Target, the DUF2785 domain-containing protein from Mammaliicoccus sciuri (the sequence may be one domain of it): MLDRSFSALIIGIVVEYLEEHEQLSQDVYEKIINLSIDYMDKETDVRGYVQGTGWIHSIAHGSDLLATCVRSKYYSGDCNKVILKVIAKKLYQLNTDLSCYIDDEDERQAFIIEALLENGLTDQELSNWVSELFVSVNQTDLNQSEEAYLSYFRIRKNIKDFLKTLYFRLKFNQKYQVTQDKIEEILNKLYLELTQQGE

Starting binder, a nanobody, with residues numbered sequentially along each chain shown: QVQLQESGGGLVQSGGSLRLSCAASRNVDILNYMGWYRQAPGNQRELVASINFVDEINYVDSVKGRFTISRDIAENTVYLQMNSLNPEDTAVYYCKGVTVENSDTNEYWGKGTQVTVSS

Backbone model:
């Protein structure tokens, strides 16, 4: 994981340099974006800083790399859906001890969304995707096991943190009102559920 | 409106196999969540297997290695292949689908199909 994470960081820097200097070819770009998507899809180490080891940050580095790939002149928009699916998959990813993201991975994943919006993803498409994020975790049988119970809350925390981060990115950009309204609706529903316990 | 229709239930001997199908109406090409649930007499309905919107599959422990959930997108059908059946698998099996359309979430249930495993 350290080697993969470090490689993702270095590849991102190299891609930016090569493109800035007109040295990135279409063939190399296509290999890099496909490997970047595959890396994010398969990476299960969601840790940030580990005491005694330092920064792992595999998901953050993968997110930065993928955002760089989406911002490239070579990006055609064909990967929008698969990239959104991979982001959602990583929001559902917990470590083996069921820990969730705590080291700004939500901020880095939001860079991917911003890049997609700059490159043809529509407000309505993003709103629809946001509406999907809680569907599967809301189907969790809380009585099945302690693991299911804990995972339910940790996955929901990942999604809530990501949506809060995304919301303010869109609000500061003063764009994408359909998605902003949908995020408000989702977060308000969660708030109302919490405050209406015992009613 | 989405309608879900289960088929493939019946009576089978212990150790046998059945394949359940859940067909969705033509108006829903891809479900954002599909789950198979079962309810034995006197028990609450329980999750058996599911496919989420990122294509991750989950099974309850009692069926792992014996049951396989799959989806045929072209046919709008979700399957549950049930192998090595035992009498404890006897239940009414329901499929559940969840859609997200125009940012709205909707849940649908089938009517159920009986599975009976004789000893």
């Amino acid at each position: 994981m350290l080697d993969r994470s470090f490689s993702a960081l270095i590849i991102g820097i190299v891609v930016e340099y090569l493109e800035e200097h007109e040295q990135l070819s279409q063939d190399v770009y296509e290999k890099i974006i496909n490997l970047s998507i595959d890396y994010m899809d398969k990476e299960t180490d969601v840790r940030g800083y580990v005491q005694g080891t330092g920064w792992i940050h595999s998901i953050a580095h993968g997110s930065d790399l993928l955002a760089t790939c989406v911002r490239s002149k070579y990006y055609s928009g064909d990967c929008n859906k698969v990239i959104l699916k991979v982001i959602a998959k990583k929001l559902y990813q917990l470590n083996t001890d069921l820990s969730c993201y705590i080291d700004d991975e939500d901020e880095r994943q939001a860079f991917i969304i911003e890049a997609l919006l700059e490159n043809g993803l529509t407000d309505q498409e993003l709103s629809n995707w946001v509406s999907e994020l809680f569907v599967s975790v809301n189907q969790t049988d809380l009585n099945q096991s302690e693991e299911a119970y804990l995972s339910y809350f940790r996955i929901r925390k990942n999604i809530k943190d990501f949506l809060k981060t995304l919301y303010f990115r869109l609000k500061f950009n003063q764009k994408y009102q359909v998605t902003q309204d949908k995020i408000e609706e989702i977060l308000n529903k969660l708030y109302l559920e919490l405050t209406q316990q015992g009613e | 409106q989405v309608q879900l229709q289960e088929s493939g239930g019946g009576l089978v001997q212990s150790g046998g196999s059945l394949r359940l199908s859940c067909a969705a109406s033509r108006n829903v090409d891809i479900l954002n969540y599909m789950g198979w649930y079962r309810q034995a007499p006197g028990n609450q309905r329980e999750l058996v297997a599911s496919i989420n919107f990122v294509d991750e599959i989950n099974y309850v422990d009692s069926v792992k290695g014996r049951f396989t959930i799959s989806r045929d997108i072209a046919e709008n059908t979700v399957y549950l292949q049930m192998n090595s059946l035992n009498p404890e698998d006897t239940a009414v099996y329901y499929c559940k689908g969840v859609t997200v359309e125009n940012s709205d979430t909707n849940e649908y249930w089938g009517k159920g199909t009986q599975v009976t495993v004789s000893s």

Everything said here about binding comes from computed structure models, both the poses and the outcomes; none of it was measured.

The first design carried three substitutions: N to F at position 52 and D to E at position 55, both in CDR2, and E to D at position 107 in CDR3. Predicted binding was greatly reduced, so the starting design stayed the best design so far. Before the change, the binder's N52 lay against the target's S136, D55 formed a salt bridge with the target's K85, and E107 only grazed Q139. The model gave no trustworthy placement for the new version, so its contacts cannot be read. One possible reason is that phenylalanine gave up the polar group that asparagine had offered near S136, but the three changes came together.

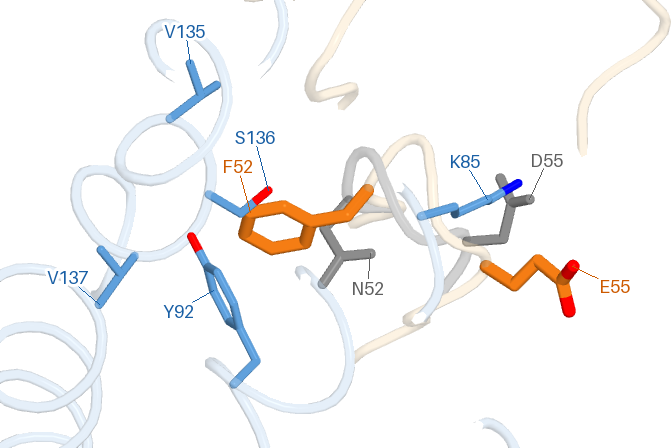
N to F at position 52 and D to E at position 55, laid onto the earlier design's pose, with target residues K85, Y92, V135, S136 and V137; old side chains are gray, new ones orange and the target's residues blue. These views use one predicted model apiece and draw its polar contacts as dashes; the text follows the consensus of the predictions, so the two can differ.

The second design combined F to D at position 53 and D to Y at position 55, in CDR2, with T to I at position 105 in CDR3. It was predicted to bind worse, and the starting design was kept. F53 had nestled among the target's A88, Y92, E132 and L133; D53 instead sat near E132, a residue of the same charge. Y55 lost the salt bridge with K85 and found no lasting partner. I105 did gain contact with V135. The likeliest single reason is that a negative side chain suits neither a greasy patch nor the neighborhood of E132.

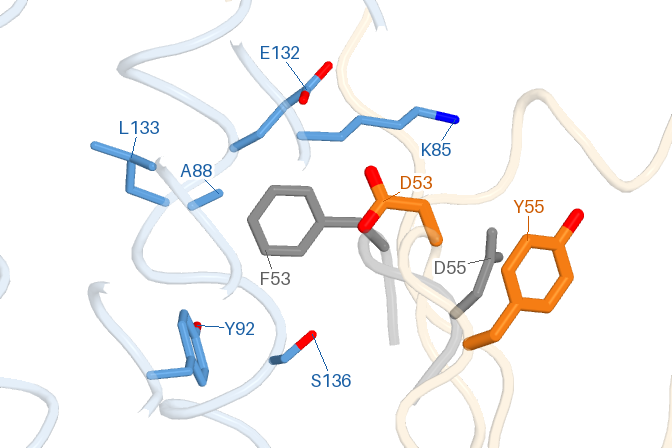
F to D at position 53 and D to Y at position 55, with target residues K85, A88, Y92, E132, L133 and S136.

Next came D to Q at position 55, K to Y at position 96 and E to Y at position 107, the last two in CDR3. This combination was predicted to be damaging, and again nothing was carried forward. Q55 kept only a glancing contact with K85 where D55 had made a salt bridge. Y96 still hydrogen-bonded to the target's Q139, as K96 had, and Y107 touched Q139 as lightly as E107 did. The binder's S103 also lost its hydrogen bond to N128. Glutamine has no charge to pair with K85, which may account for part of the drop.

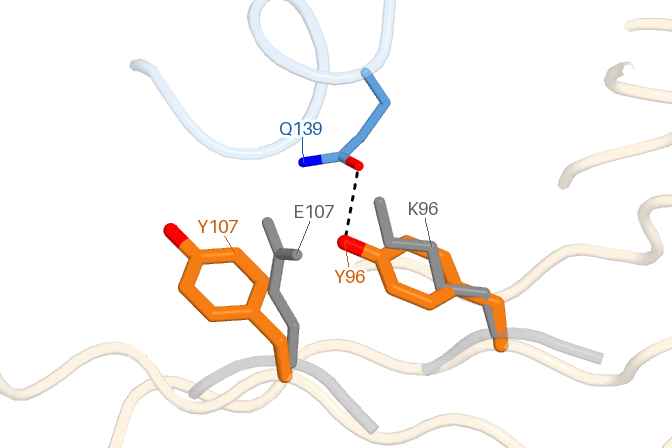
K to Y at position 96 and E to Y at position 107, with target residue Q139.

The fourth design had N to S at position 32 in CDR1, plus D to E at position 104 and T to E at position 105 in CDR3. Predicted binding was improved, and all three substitutions were carried forward. S32 kept the hydrogen bond to the target's E132 that N32 had made, and now also touched V135. E105 rested against V135 and hydrogen-bonded to N138, whereas T105 had made only light contact. E104 showed no lasting contact, so its part is unclear. Serine is small yet still polar, which may let it sit close to E132 and V135 together.

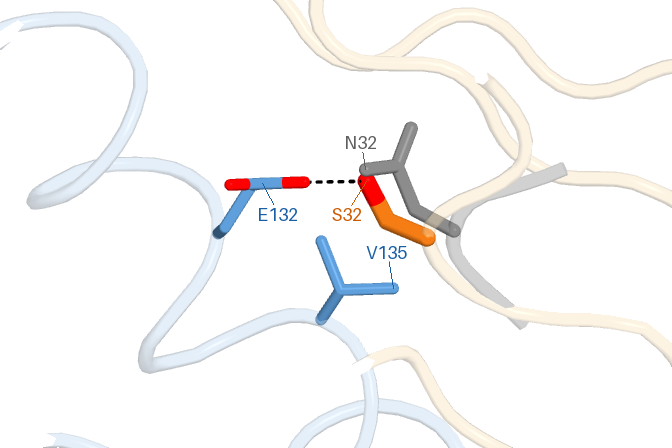
N to S at position 32, with target residues E132 and V135.

The following design paired S to Y at position 32 with F to R at position 53 and N to S at position 58, the latter two in CDR2. It was predicted to bind far worse, and the best design so far was unchanged. S32 had been bonded to E132, F53 had been buried against A88, E132 and L133, and N58 had only skimmed Q144. No dependable pose emerged for the new version. Arginine is charged and would be a poor substitute for phenylalanine beside A88 and L133, although the bulkier Y32 could have contributed as well.

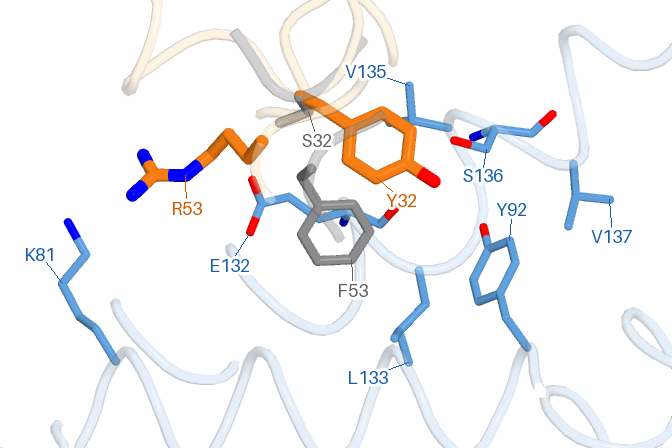
S to Y at position 32 and F to R at position 53, laid onto the earlier design's pose, with target residues K81, Y92, E132, L133, V135, S136 and V137.

Then N to R at position 52 and Y to L at position 59, in CDR2, were tried with N to D at position 102 in CDR3. Predicted binding was reduced, and the substitutions were dropped. R52 reached Y92 and stayed against S136, but the hydrogen bond N52 had made to S136 was gone. L59 brushed Q144 just as Y59 had, and D102 kept a light contact with N128 while losing the one with Q124. Contacts made by Y33, V100 and S103 also thinned. That lost hydrogen bond is one plausible cause among several.

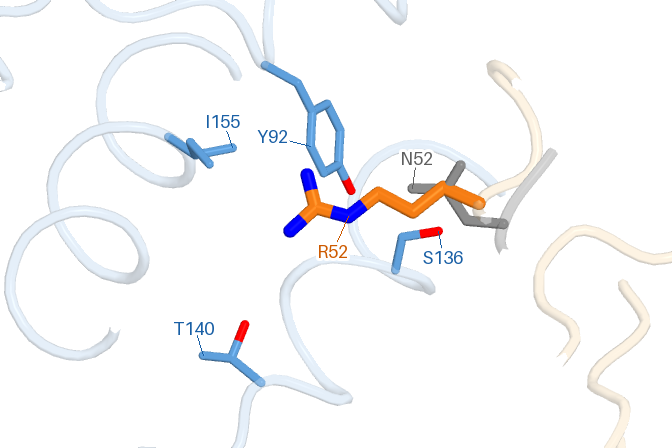
N to R at position 52, with target residues Y92, S136, T140 and I155.

A smaller set followed: D to E at position 55 and E to Q at position 107. Predicted binding was essentially unchanged, so the earlier design was retained. E55 kept the negative charge but only skimmed K85, without the salt bridge D55 had made; Q107 met Q139 as faintly as E107 had. Elsewhere, Y33 gained contact with S136, while S32 lost V135 and E105 lost its bond to N138. These small gains and losses may simply have balanced.

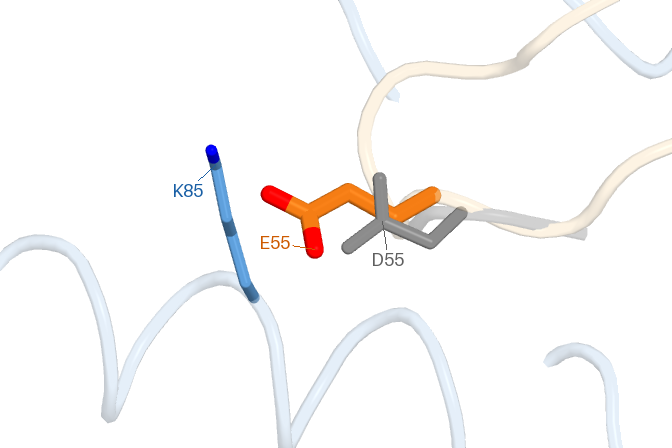
D to E at position 55, with target residue K85.

The next design held Y to W at position 33 in CDR1, N to Y at position 52 in CDR2 and V to I at position 98 in CDR3. It was predicted to bind better, and all three joined the best design so far. W33 covered V135, S136 and Q139, adding S136 to what Y33 had touched. Y52 lay against Y92, V135 and S136, and its side chain hydrogen-bonded to the backbone of E132 and L133, where N52 had met only S136. I98 added Q139 to V98's contact with V135. Tyrosine offers both an aromatic ring and a polar hydroxyl, which may suit this mixed surface, though the three effects cannot be separated.

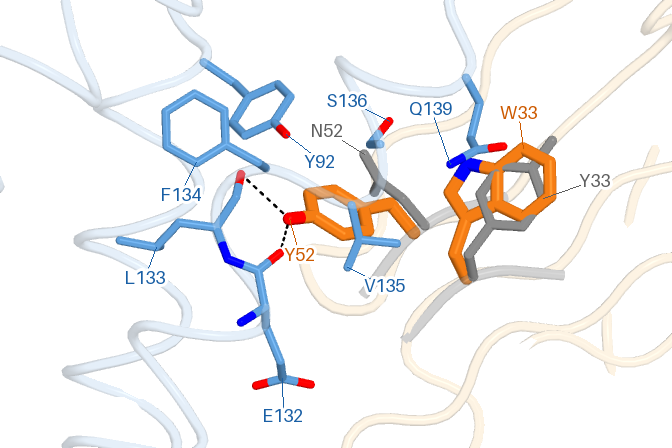
Y to W at position 33 and N to Y at position 52, with target residues Y92, E132, L133, F134, V135, S136 and Q139.

F to Y at position 53, K to F at position 96 and E to D at position 104 were then combined. The result was predicted to be severely damaging, and none was kept. F53 had been packed among K85, A88, W129 and E132; K96 had hydrogen-bonded to Q139; E104 had formed a salt bridge with K182 while lying near the like-charged E185. The new version yielded no reliable pose. Phenylalanine's side chain cannot replace the hydrogen bond K96 made, which may be one part of the loss.

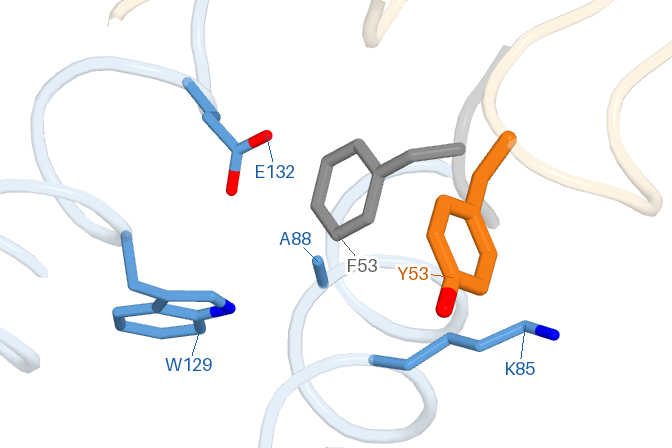
F to Y at position 53, laid onto the earlier design's pose, with target residues K85, A88, W129 and E132.

Another design brought W to L at position 33, F to L at position 53 and E to H at position 104. It was predicted to bind far worse, leaving the best design so far in place. W33 had covered V135, S136 and Q139, F53 had sat by A88 and W129, and E104 had paired with K182. The model could not place this binder with any assurance. Leucine is greasy but smaller than tryptophan and has no aromatic ring, so two broad contacts were probably weakened at once.

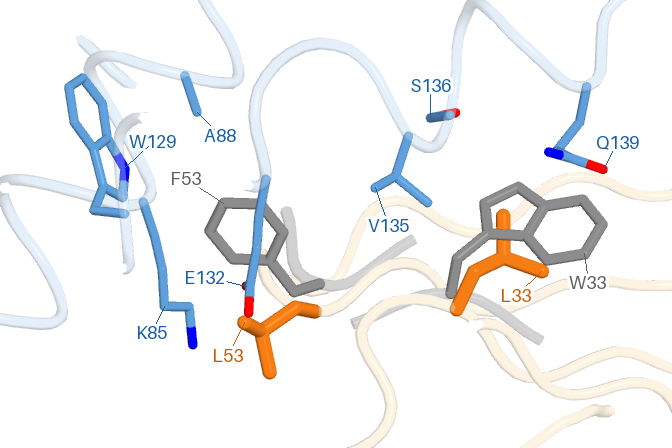
W to L at position 33 and F to L at position 53, with target residues K85, A88, W129, E132, V135, S136 and Q139.

After that, V to I at position 54 in CDR2 was joined by E to T at position 105, which restored the starting residue there. The pair was predicted to be advantageous, and both were carried forward. I54 touched A88, K89 and Y92, gaining Y92 but giving up the contact V54 had with K85. T105 made only light contact with S131 and V135, less than E105 had. N102 gained a backbone hydrogen bond to N128, while V60 and S103 lost some contacts. Isoleucine's larger greasy surface may have helped, but the mixed contacts do not settle which change mattered.

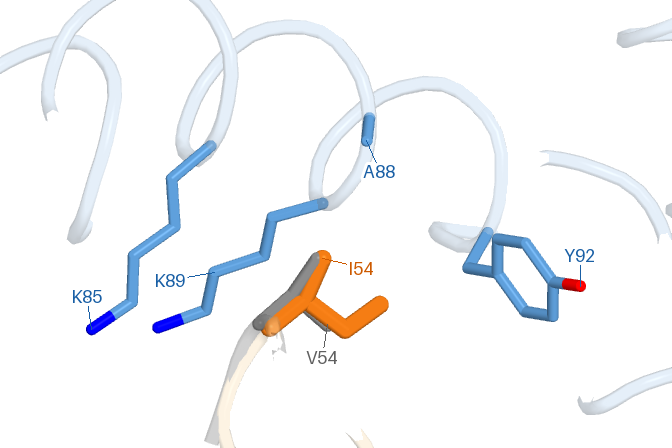
V to I at position 54, with target residues K85, A88, K89 and Y92.

Two CDR3 substitutions came next: I to P at position 98 and T to D at position 105. Predicted binding fell sharply, and neither was adopted. I98 had rested against V135 and Q139, and T105 had only grazed S131 and V135. No convincing pose was found for the changed binder. Proline restricts the backbone and may have disturbed the shape of the loop, though D105 also put a charge near V135.

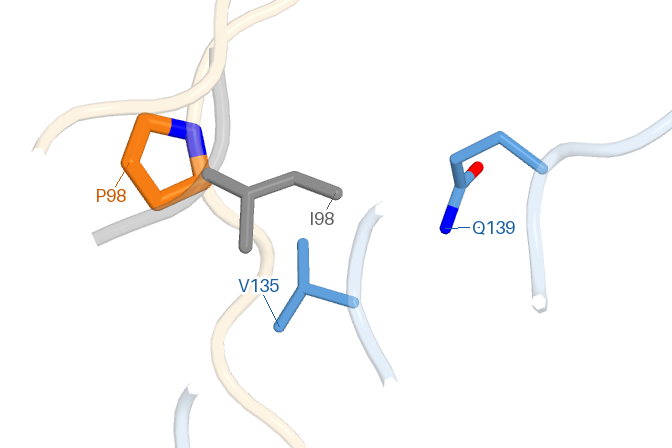
I to P at position 98, laid onto the earlier design's pose, with target residues V135 and Q139.

Y to R at position 52 and E to K at position 56, in CDR2, were tested with V to Y at position 100 in CDR3. This design, too, was predicted to bind far worse, and the best design so far stood. Y52 had contacted Y92, V135 and S136 and bonded to the backbone of E132 and L133; E56 had hydrogen-bonded to S136; V100 had fitted against N128, S131 and E132. The modelled placement was too uncertain to interpret. Arginine lacks the aromatic ring of Y52, a plausible contributor alongside the other two changes.

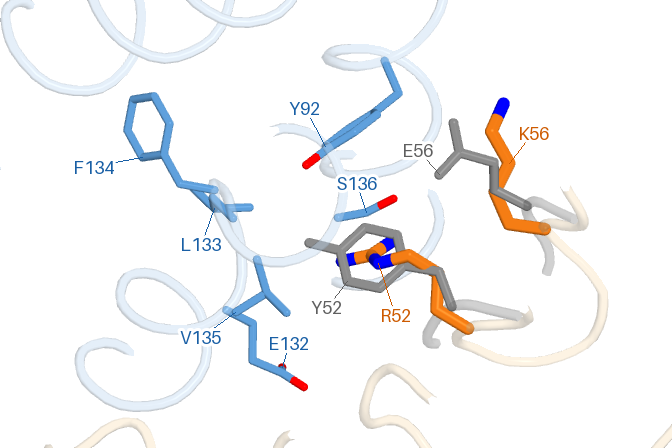
Y to R at position 52 and E to K at position 56, laid onto the earlier design's pose, with target residues Y92, E132, L133, F134, V135 and S136.

The subsequent design had Y to E at position 59 and S to I at position 103. Predicted binding was again greatly reduced, and both were discarded. S103 had hydrogen-bonded to Q124 and S127, and through its backbone to N128, S131 and K182. I103 replaced all of this with greasy contact against K182, E185 and I186. E59 lost even the faint touch Y59 had on Q144. Isoleucine's side chain cannot hydrogen-bond, which probably hurt in such polar surroundings, and new charge pairing between E104 and K189 did not make up for it.

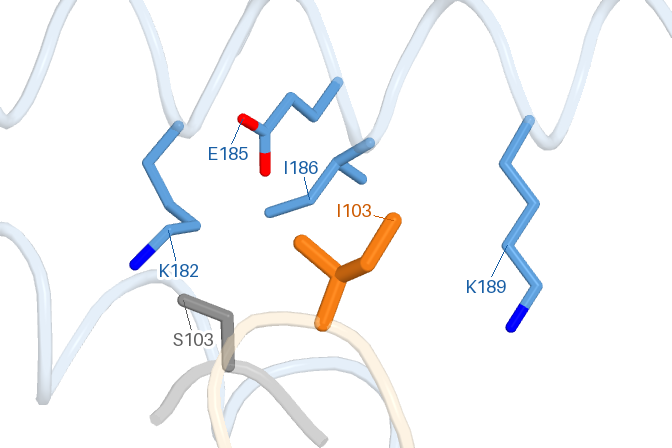
S to I at position 103, with the old binder laid onto the new pose and target residues K182, E185, I186 and K189.

Three CDR2 neighbors then changed together: Y to T at position 52, F to W at position 53 and I to T at position 54. The trio was predicted to be highly damaging and was not kept. T52 retained only S136 from Y52's wide set of contacts. W53 held A88, W129 and E132 and even gained a hydrogen bond to Y92, while T54 lost A88. Threonine is smaller than tyrosine and has no ring, so the loss at position 52 may have outweighed the gain at 53.

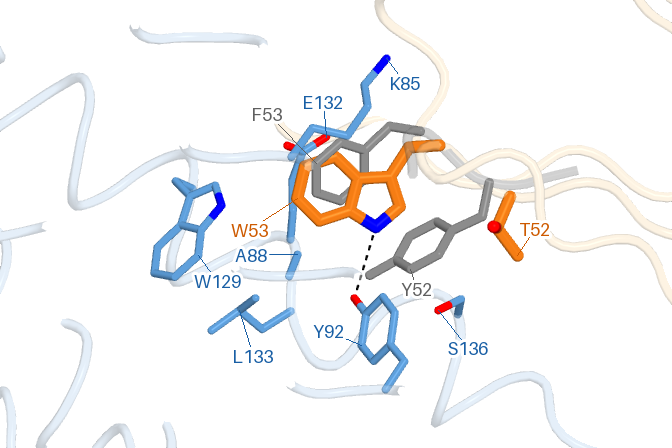
Y to T at position 52 and F to W at position 53, with target residues K85, A88, Y92, W129, E132, L133 and S136.

W to S at position 33 was next tried with E to L at position 101 in CDR3. It was predicted to bind far worse, so W33 and E101 remained. W33 had spread over V135, S136 and Q139, while E101 had barely met N128. The model offered no dependable pose. Serine is far too small to cover what tryptophan covered, which is the likelier reason, since E101 had little contact to lose.

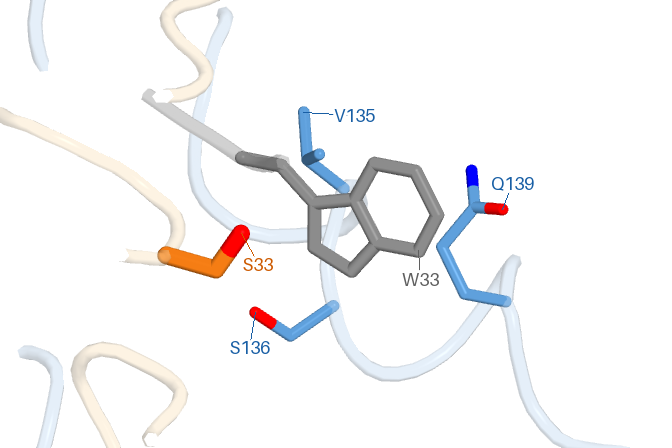
W to S at position 33, with target residues V135, S136 and Q139.

Y to N at position 52, E to I at position 56 and E to D at position 104 formed the following design. Predicted binding was reduced, and the best design so far was left as it was. N52 went back to meeting S136 alone, losing Y92, V135 and the backbone of E132 and L133. I56 exchanged a hydrogen bond to S136 for contact with Y92. D104 lightly touched K182, whereas E104 had sat near the like-charged E185. D55, though unchanged, lost its salt bridge with K85. Asparagine is polar but has no aromatic surface, which may explain part of the decline.

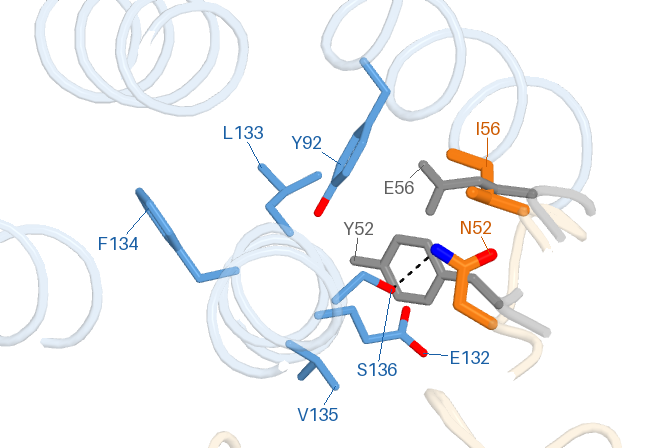
Y to N at position 52 and E to I at position 56, with target residues Y92, E132, L133, F134, V135 and S136.

The best design overall was the one that introduced I54 and restored T105. It differs from the start by S32, W33, Y52, I54, I98 and E104, and is predicted to bind far better than the start, with a confidently modelled interface. Final binder: QVQLQESGGGLVQSGGSLRLSCAASRNVDILSWMGWYRQAPGNQRELVASIYFIDEINYVDSVKGRFTISRDIAENTVYLQMNSLNPEDTAVYYCKGITVENSETNEYWGKGTQVTVSS

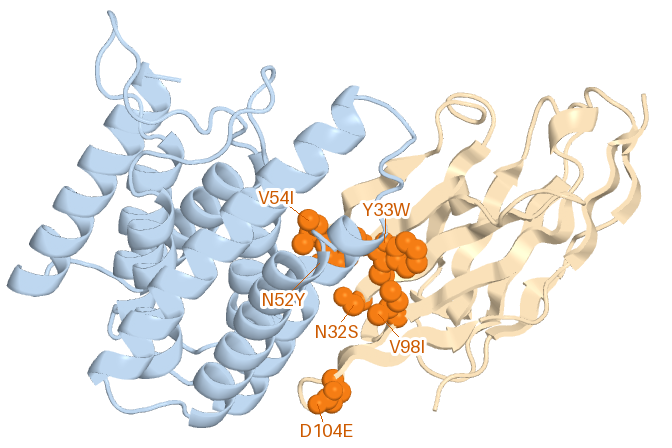
The whole final complex, with the target in pale blue, the binder in pale orange and the side chains that differ from the start as orange spheres.

For this target, the predictions favor a binder that covers the greasy and aromatic surface around A88, Y92, W129 and V135 while also satisfying the polar groups beside it. Position 33 favors a large aromatic: tryptophan was part of an improvement, and both leucine and serine came with large losses. Position 52 favors tyrosine; phenylalanine, arginine, threonine and asparagine all appeared in weaker designs, which suggests that ring and hydroxyl both matter. Position 53 is best left as phenylalanine, since aspartate, arginine, tyrosine, leucine and tryptophan all came with losses. Positions 54 and 98 favor isoleucine, with threonine at 54 and proline at 98 best avoided.

The polar positions ask for more restraint. Position 32 favors a small polar residue such as serine near E132. Position 55 favors aspartate facing K85; glutamate was tolerated in one pairing, but uncharged replacements came with losses. Lysine at 96, glutamate at 56 and serine at 103 each make hydrogen bonds worth keeping, and valine at 100 fits better than the one tyrosine tried. Position 104 sits between K182 and E185, and its preference for glutamate is less certain. Position 105 accepted both threonine and glutamate. Because nearly every substitution was tested in company, these preferences are leads to test one at a time, not settled rules.